# Reading a nanobody interface, substitution by substitution

The target is a Cupin 2 conserved barrel domain-containing protein.

Target sequence: MADLASLIEIQQESTVSRVVMREDGLRVVLFGFDKDQALSEHTAAMPVTIQVLEGKLRVGGEGREVELVPGGVVYLSARLPHTVYAVEPSKMLLSMFDNRG

Starting nanobody, numbered sequentially along the chain: QWQLVESGGGLVQAGGSLRLSCTASGRTIGDYNVGWYRQTAGNEREWVAYIIDIGPTGYADSVKGRFTISRDNAKNTVYLQMNSLKPEDTAVYYCAATRAEESNLKRAASYDSWGQGTPVTVSS

The predicted pose of the binder on its target:
Amino acid sequence: MADLASLIEIQQESTVSRVVMREDGLRVVLFGFDKDQALSEHTAAMPVTIQVLEGKLRVGGEGREVELVPGGVVYLSARLPHTVYAVEPSKMLLSMFDNRG
Amino acid sequence: QWQLVESGGGLVQAGGSLRLSCTASGRTIGDYNVGWYRQTAGNEREWVAYIIDIGPTGYADSVKGRFTISRDNAKNTVYLQMNSLKPEDTAVYYCAATRAEESNLKRAASYDSWGQGTPVTVSS
Repeated sequence: MADLASLIEIQQESTVSRVVMREDGLRVVLFGFDKDQALSEHTAAMPVTIQVLEGKLRVGGEGREVELVPGGVVYLSARLPHTVYAVEPSKMLLSMFDNRG
Repeated sequence: QWQLVESGGGLVQAGGSLRLSCTASGRTIGDYNVGWYRQTAGNEREWVAYIIDIGPTGYADSVKGRFTISRDNAKNTVYLQMNSLKPEDTAVYYCAATRAEESNLKRAASYDSWGQGTPVTVSS
């Protein structure tokens, strides 16, 4: 994958997802958020990393909030409740580590 | 052939709660992105919430903090827990699903399977 950001387009007032990798133990999903789009508080069954490819996200969890810009990464353990909010139009890379086998 | 069937609608007073269910047959609902939509007479369907197959959820601003979407894979069911209901929440509620590799999660057109709808009436 030479240019992950080019594989997804931000759509007006919307959240778009695209699966870009399905491997044994790993799923990688791109998200395109327009400004103010959000993933509300949820948990993942598996640990994940969140990286920003474009824009600016606020990632909340455990009573804390971090602002993530390109070059930043956040690791979230399984079952950790978290939120994602797009401060501006943003592209996010989610890597999900599935070792339930 | 697989089907989605909604249940749990009804009449409730403002401030009350209902839990809607969307049960799948023929396929595993956990493999799908699932959305809840609602519709009043003469209007387009309005997006309410989604749950992605890998877990993330999203909510319309009008329902954040009051509605919760969840999934029970053992019962092959997605739920919409609706608390602090208002008369404005009165609508027919539909669940919808898609397995597409790329989806606009808020757009009804992204979903290729739909339930029949369950009516919800919130009286003041």

Every structure and effect described here comes from computation, and none has been measured in an experiment.

## Step 1: What does I54→E do in CDR2?

Prediction: The substitution destabilizes the complex. The binder's I54 rests against R27, V29 and M96 of the target, and with glutamate there is no reliable binding pose. A negative charge might seem to suit R27, but it probably sits poorly beside the nonpolar valine and methionine.

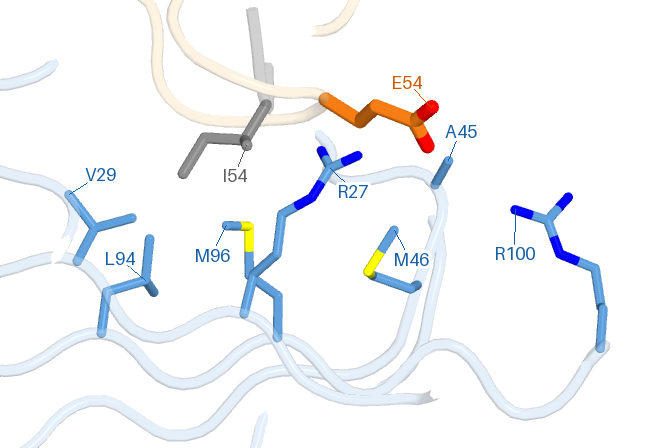
I54→E near target R27, V29 and M96, with the old side chain in gray, the new one in orange and target residues in blue. These views use one predicted model apiece and draw its polar contacts as dashes; only those that persist from model to model count as bonds in the text.

## Step 2: How does I52→D fare?

Prediction: It strongly destabilizes the complex. In the parent sequence, I52 of CDR2 lies against the target's F31, whereas the variant cannot be placed with confidence. Aspartate is short, charged and costly to remove from water, which likely makes it a poor partner for an aromatic ring.

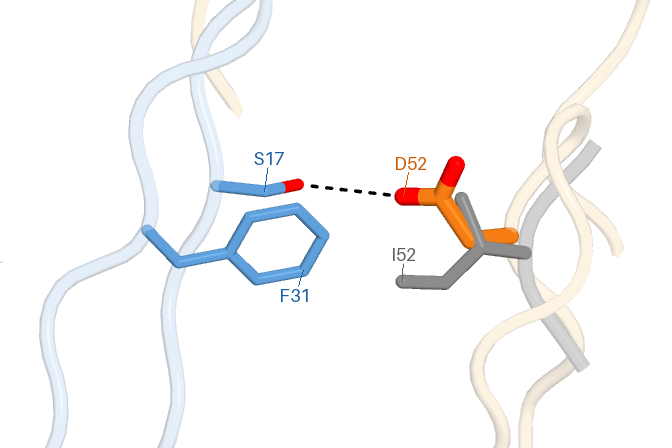
I52→D beside target S17 and F31.

## Step 3: What comes of a larger ring, Y50→W?

Prediction: Stability is essentially unchanged, so Y50 stays. Tryptophan keeps this CDR2 position's contact with target L39 and also reaches T15, while the binder's N104 settles against target Q11. The added contact brings no evident benefit, and either aromatic seems to serve.

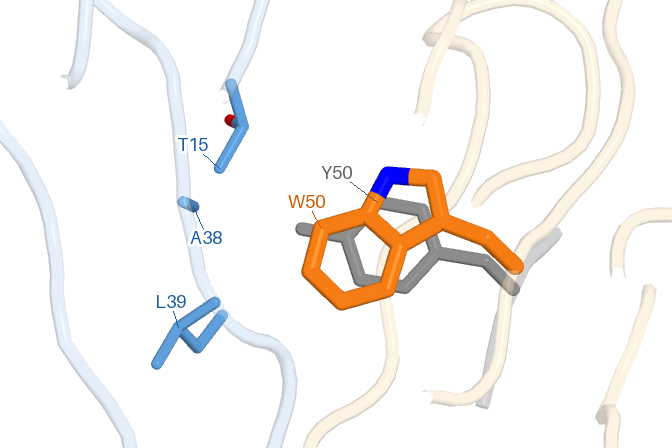
Y50→W with target T15, A38 and L39.

## Step 4: What happens with D53→W?

Prediction: The complex is greatly destabilized. D53 in CDR2 forms a salt bridge with the target's R27, and the tryptophan variant has no convincing pose. Losing the charge pair, adding a bulky ring, or both could be responsible.

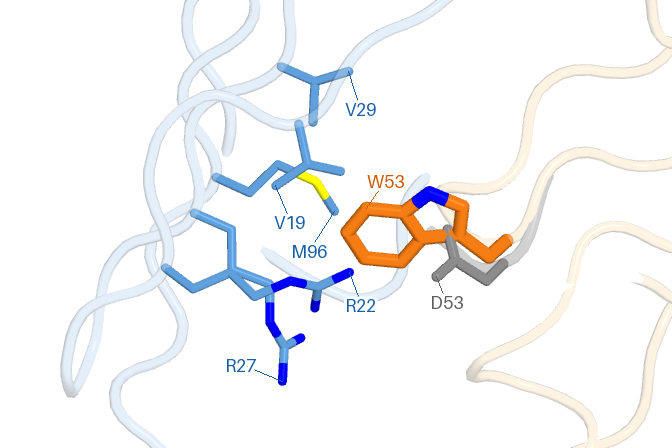
D53→W among target V19, R22, R27, V29 and M96.

## Step 5: How does CDR3 respond to L105→T?

Prediction: Threonine sharply destabilizes the complex. The binder's L105 makes a backbone-to-backbone hydrogen bond with T15, on a target strand. Threonine could in principle make the same bond, yet its binding mode is uncertain. The contacts do not explain this, though a shorter side chain that branches beside the backbone may fit badly.

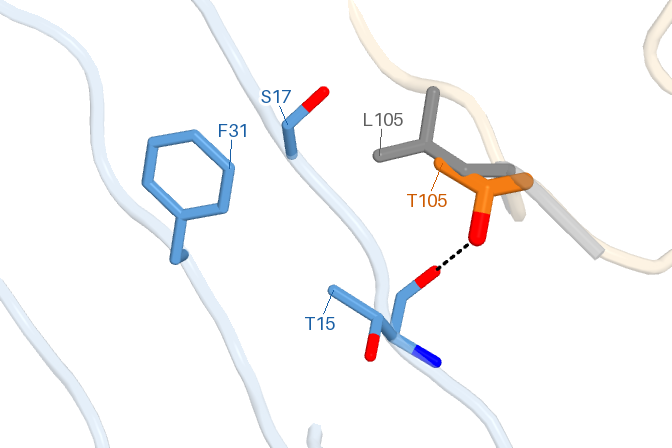
L105→T near target T15, S17 and F31.

## Step 6: What is the effect of N104→P?

Prediction: A large destabilization follows. N104 in CDR3 hydrogen-bonds to the target's Q11 and S14 and leans on V16. No dependable pose emerges with proline, which lacks the polar amide and may also force the loop out of shape.

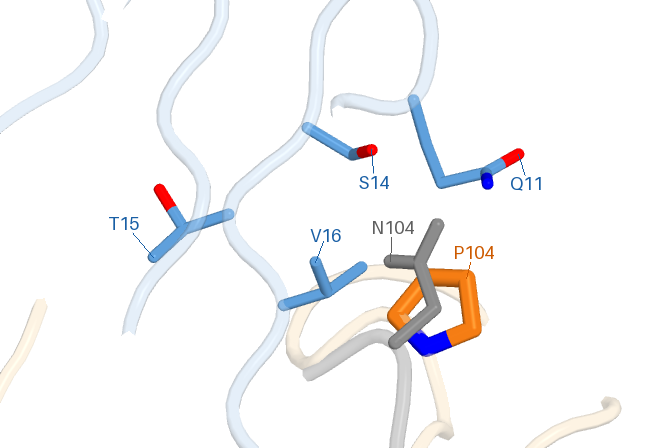
N104→P with target Q11, S14, T15 and V16.

## Step 7: What does P56→E change?

Prediction: The complex is about as stable as before, and P56 is kept. This CDR2 proline touches target L39 and H42. Glutamate retains both, extends to F31 and L94, and hydrogen-bonds to H42 and H82. Elsewhere, the binder's A100 gains a backbone hydrogen bond to target R22. The cost of partly burying a charge may cancel these gains.

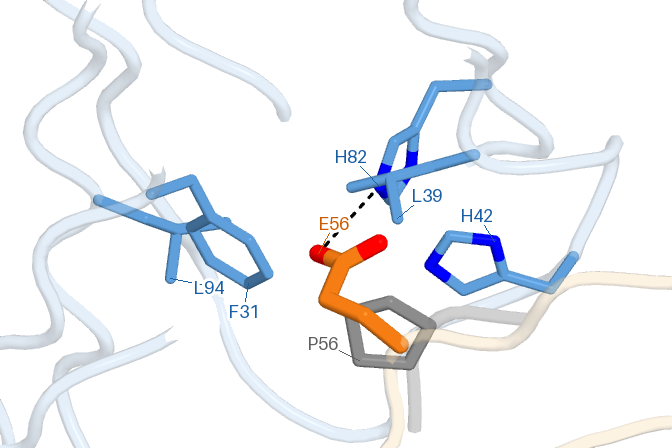
P56→E among target F31, L39, H42, H82 and L94.

## Step 8: What if G55→L adds a side chain?

Prediction: Leucine destabilizes the complex severely. G55 in CDR2 only grazes the target's H42 and T43, yet replacing it leaves no trustworthy pose. There may be no room for leucine, or the loop may need a backbone bend that glycine adopts more easily.

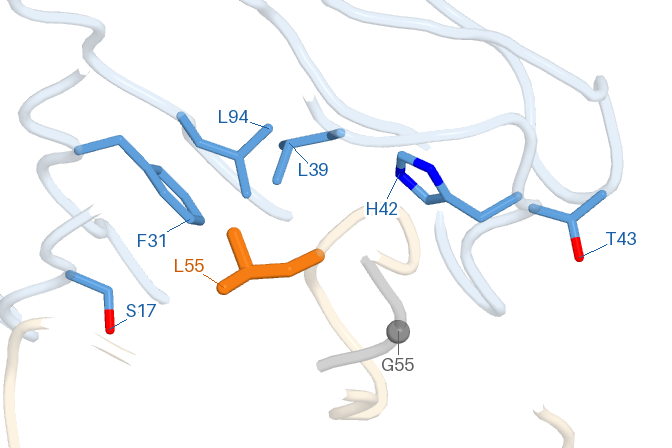
G55→L laid onto the parent's pose, near target F31, L39, H42 and T43.

## Step 9: How does the pair E102→L/N104→R perform?

Prediction: Together they strongly destabilize the complex. In the parent's CDR3, E102 lies against target V16 and R18, and N104 hydrogen-bonds to target Q11 and S14. The variant's placement is unresolved. Removing an acid and adding a long cation near R18 could be unfavorable, but the blame cannot be divided between the substitutions.

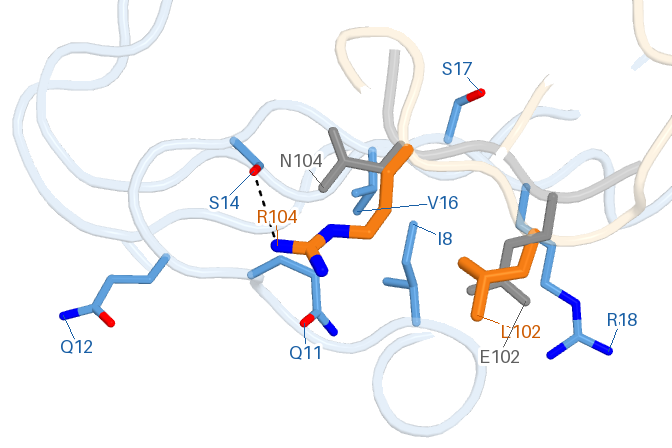
E102→L/N104→R with target Q11, S14, V16 and R18.

## Step 10: What about P56→H?

Prediction: Histidine markedly destabilizes the complex. Proline's fit against target L39 and H42 gives way to an uncertain pose. Since glutamate is tolerated here, proline itself is not essential. A flexible acid can perhaps thread between the target's H42 and H82 where a rigid ring cannot.

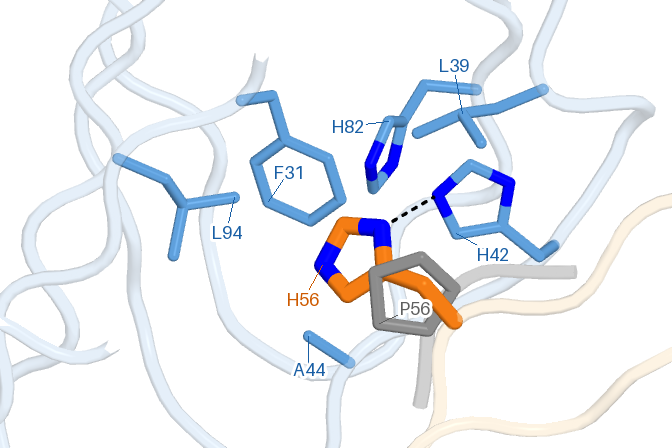
P56→H near target L39, H42 and H82.

## Step 11: Where does T57→I/Y59→F lead?

Prediction: The pair stabilizes the complex, and the variant becomes the parent sequence. In CDR2, I57 preserves threonine's backbone hydrogen bond with target S40 and adds packing against the loop residues S40, E41 and H42. The binder's F59 touches S40 as tyrosine does, and its E102 gains a salt bridge with target R18. Better packing on the loop is a plausible cause, though this step alone cannot separate the substitutions.

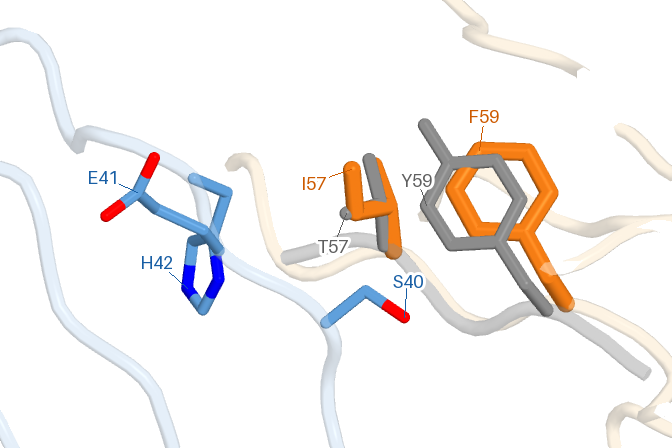
T57→I/Y59→F beside target S40, E41 and H42.

## Step 12: What does E101→W/E102→M do?

Prediction: The complex is heavily destabilized. In the parent's CDR3, E101 pairs its backbone with target V19, while E102 contacts target R18 and forms a salt bridge with it. With both acids replaced, no credible pose is found. Lost charge complementarity and tryptophan's bulk are both possible causes.

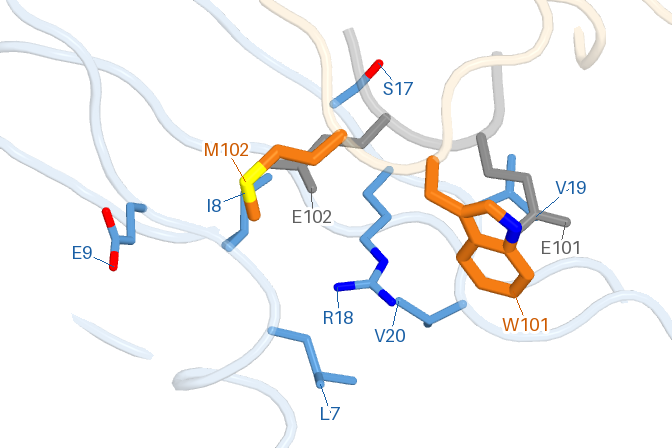
E101→W/E102→M near target S17, R18, V19 and V20.

## Step 13: How does S103→V compare?

Prediction: Valine stabilizes the complex and joins the parent sequence. Both residues make the same backbone hydrogen bond with target S17, so the contacts do not explain the gain. This stretch of CDR3 runs along a target strand, however, and valine, being branched at its β-carbon, favors the extended shape that such pairing needs.

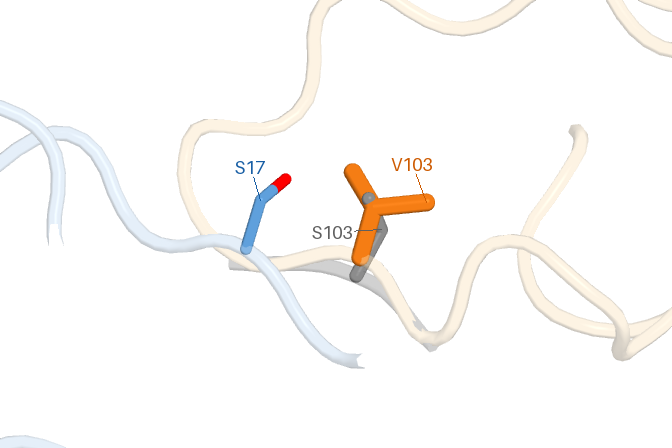
S103→V beside target S17.

## Step 14: What follows from V103→T?

Prediction: The complex is neither stabilized nor destabilized appreciably, and V103 remains. The backbone bond to target S17 persists. Threonine has roughly valine's shape but carries a hydroxyl, as serine does, which suggests that branching matters more here than polarity.

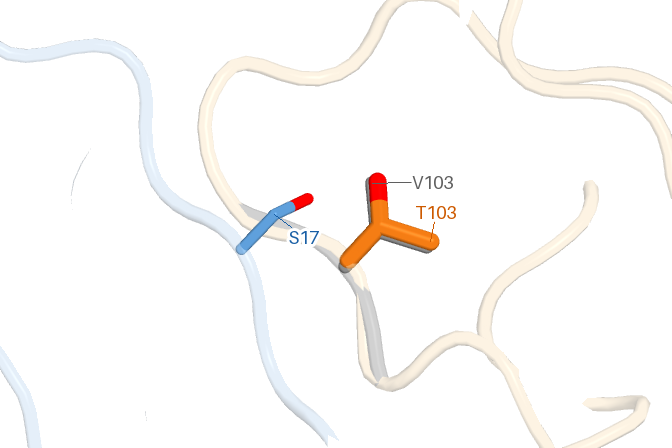
V103→T beside target S17.

## Step 15: What does E101→L do on its own?

Prediction: Stability hardly shifts, so the parent keeps E101. In the current parent, this glutamate has a backbone hydrogen bond with target V19 and a salt bridge with R22. Leucine keeps the backbone bond and trades the salt bridge for packing against V19. The charge appears dispensable, at least when a nonpolar contact replaces it.

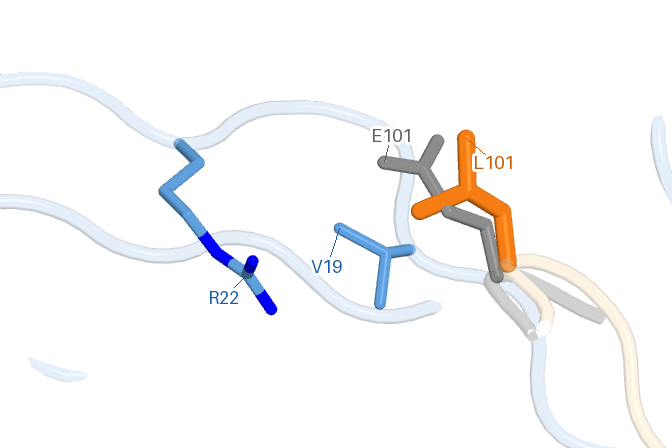
E101→L with target V19 and R22.

## Step 16: How does V103→L turn out?

Prediction: Leucine destabilizes the complex. The backbone bond to target S17 survives, and the binder's E101 and L105 even gain contact with target V19 and T15, respectively. The contacts therefore offer no explanation. Leucine does branch farther from the backbone than valine or threonine, which fits a preference for β-branching at this position.

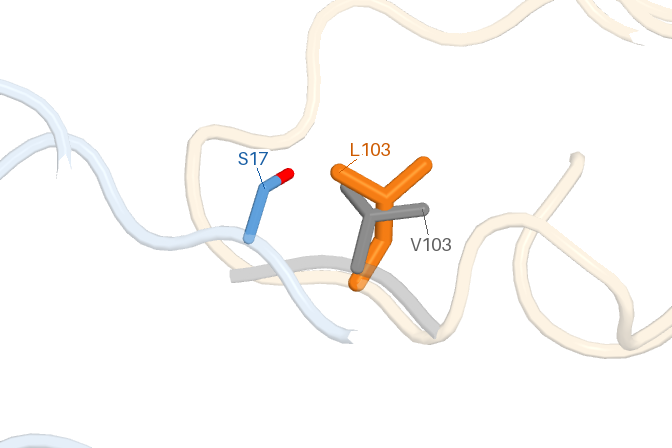
V103→L beside target S17.

## Step 17: What is the result of L105→H?

Prediction: The complex is stabilized, and H105 is carried forward. Histidine keeps leucine's backbone bond with target T15, packs against T15 and V16, and adds a hydrogen bond to S17. The binder's Y50, I54 and E101 also gain contact with target T15, F31 and V19, respectively. A flat, polar ring seems well matched to this hydroxyl-bearing stretch of strand.

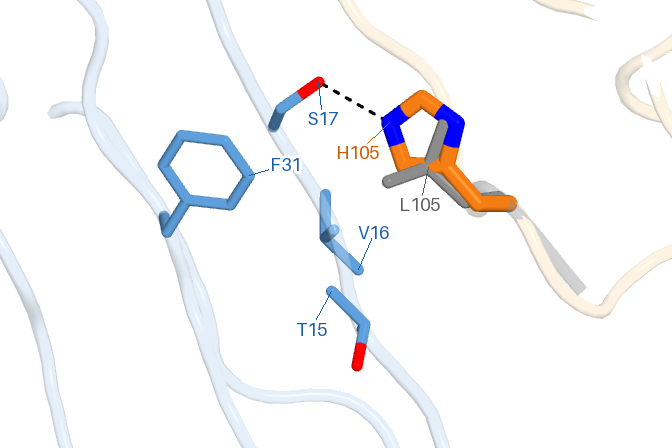
L105→H with target T15, V16, S17 and F31.

## Step 18: What happens on reverting with F59→Y?

Prediction: Stability stays about level, and F59 is retained. Either ring rests on target S40, although the binder's I57 loses its packing against that residue in the variant. The hydroxyl seems to matter little, which points to T57→I as the likelier source of the gain in step 11.

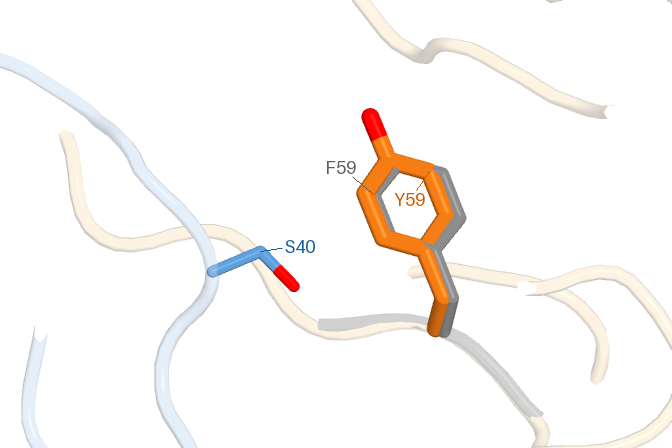
F59→Y beside target S40.

## Step 19: How does H105→V fare?

Prediction: Valine greatly destabilizes the complex, so H105 stays. It keeps the backbone bond and packing with target T15, but loses the contact with V16 and the hydrogen bond to S17. The binder's Y50 and E101 also let go of target T15 and V19. New contacts from its P56 and E102 to target F31 and V16 evidently do not compensate. Together with step 5, this suggests that short, β-branched residues do not suit position 105.

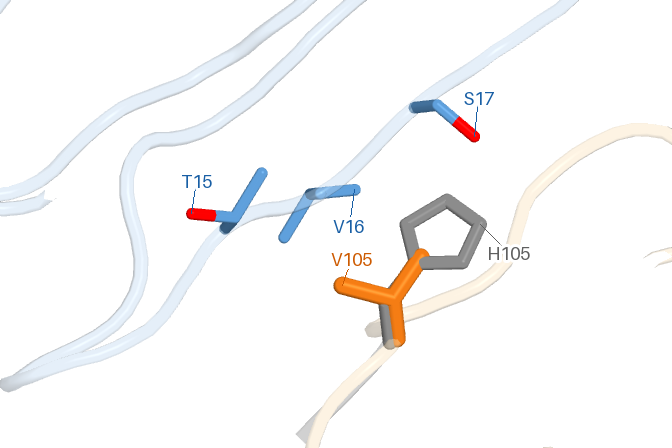
H105→V near target T15, V16 and S17.

## The resulting design

The best design, reached in step 17, carries T57→I/Y59→F/S103→V/L105→H. It is predicted to form a far more stable complex than the starting nanobody, and its interface is modelled with confidence.

Final sequence: QWQLVESGGGLVQAGGSLRLSCTASGRTIGDYNVGWYRQTAGNEREWVAYIIDIGPIGFADSVKGRFTISRDNAKNTVYLQMNSLKPEDTAVYYCAATRAEEVNHKRAASYDSWGQGTPVTVSS

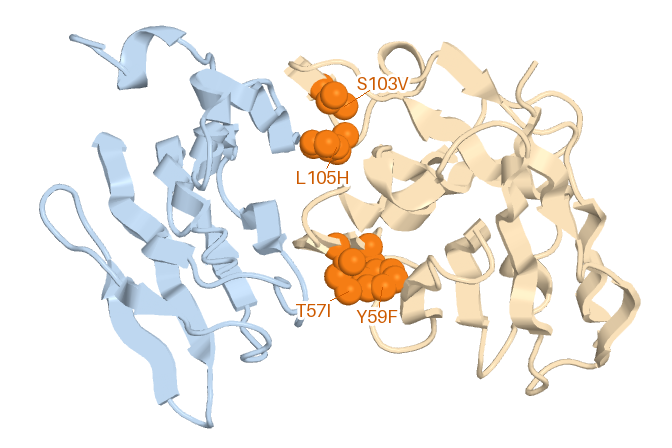
The whole final complex, with the target in pale blue, the binder in pale orange and the side chains that differ from the start as orange spheres.

## What this target wants from a binder

The predictions favor a CDR3 that lies along the target strand from T15 to V19, held by backbone hydrogen bonds from binder positions 101, 103 and 105. Position 103 does best with β-branched valine or threonine. Position 105 prefers histidine, which both packs and hydrogen-bonds, while 101 accepts glutamate or leucine. The favored design also keeps N104 for its hydrogen bonds to target Q11 and S14, and E102 beside target R18, although E102 is never changed alone. Its K106, which bonds to the backbone of target E13, is untested.

In CDR2, the predictions favor nonpolar residues at 52 and 54 against the target patch of V29, F31 and M96, with aspartate at 53 pairing with target R27. Glycine suits position 55, proline or glutamate suits 56, and isoleucine at 57 covers the target loop around S40. The aromatics leave more freedom, with tyrosine or tryptophan at 50 and tyrosine or phenylalanine at 59.

The predictions argue against acids at binder positions 52 and 54, tryptophan at 53, leucine at 55 or 103, histidine at 56, proline at 104, and threonine or valine at 105. They also disfavor the pairs E101→W/E102→M and E102→L/N104→R. Extra contacts alone do not reliably improve predicted stability, so each side chain should suit both the target surface it faces and the shape of its own loop.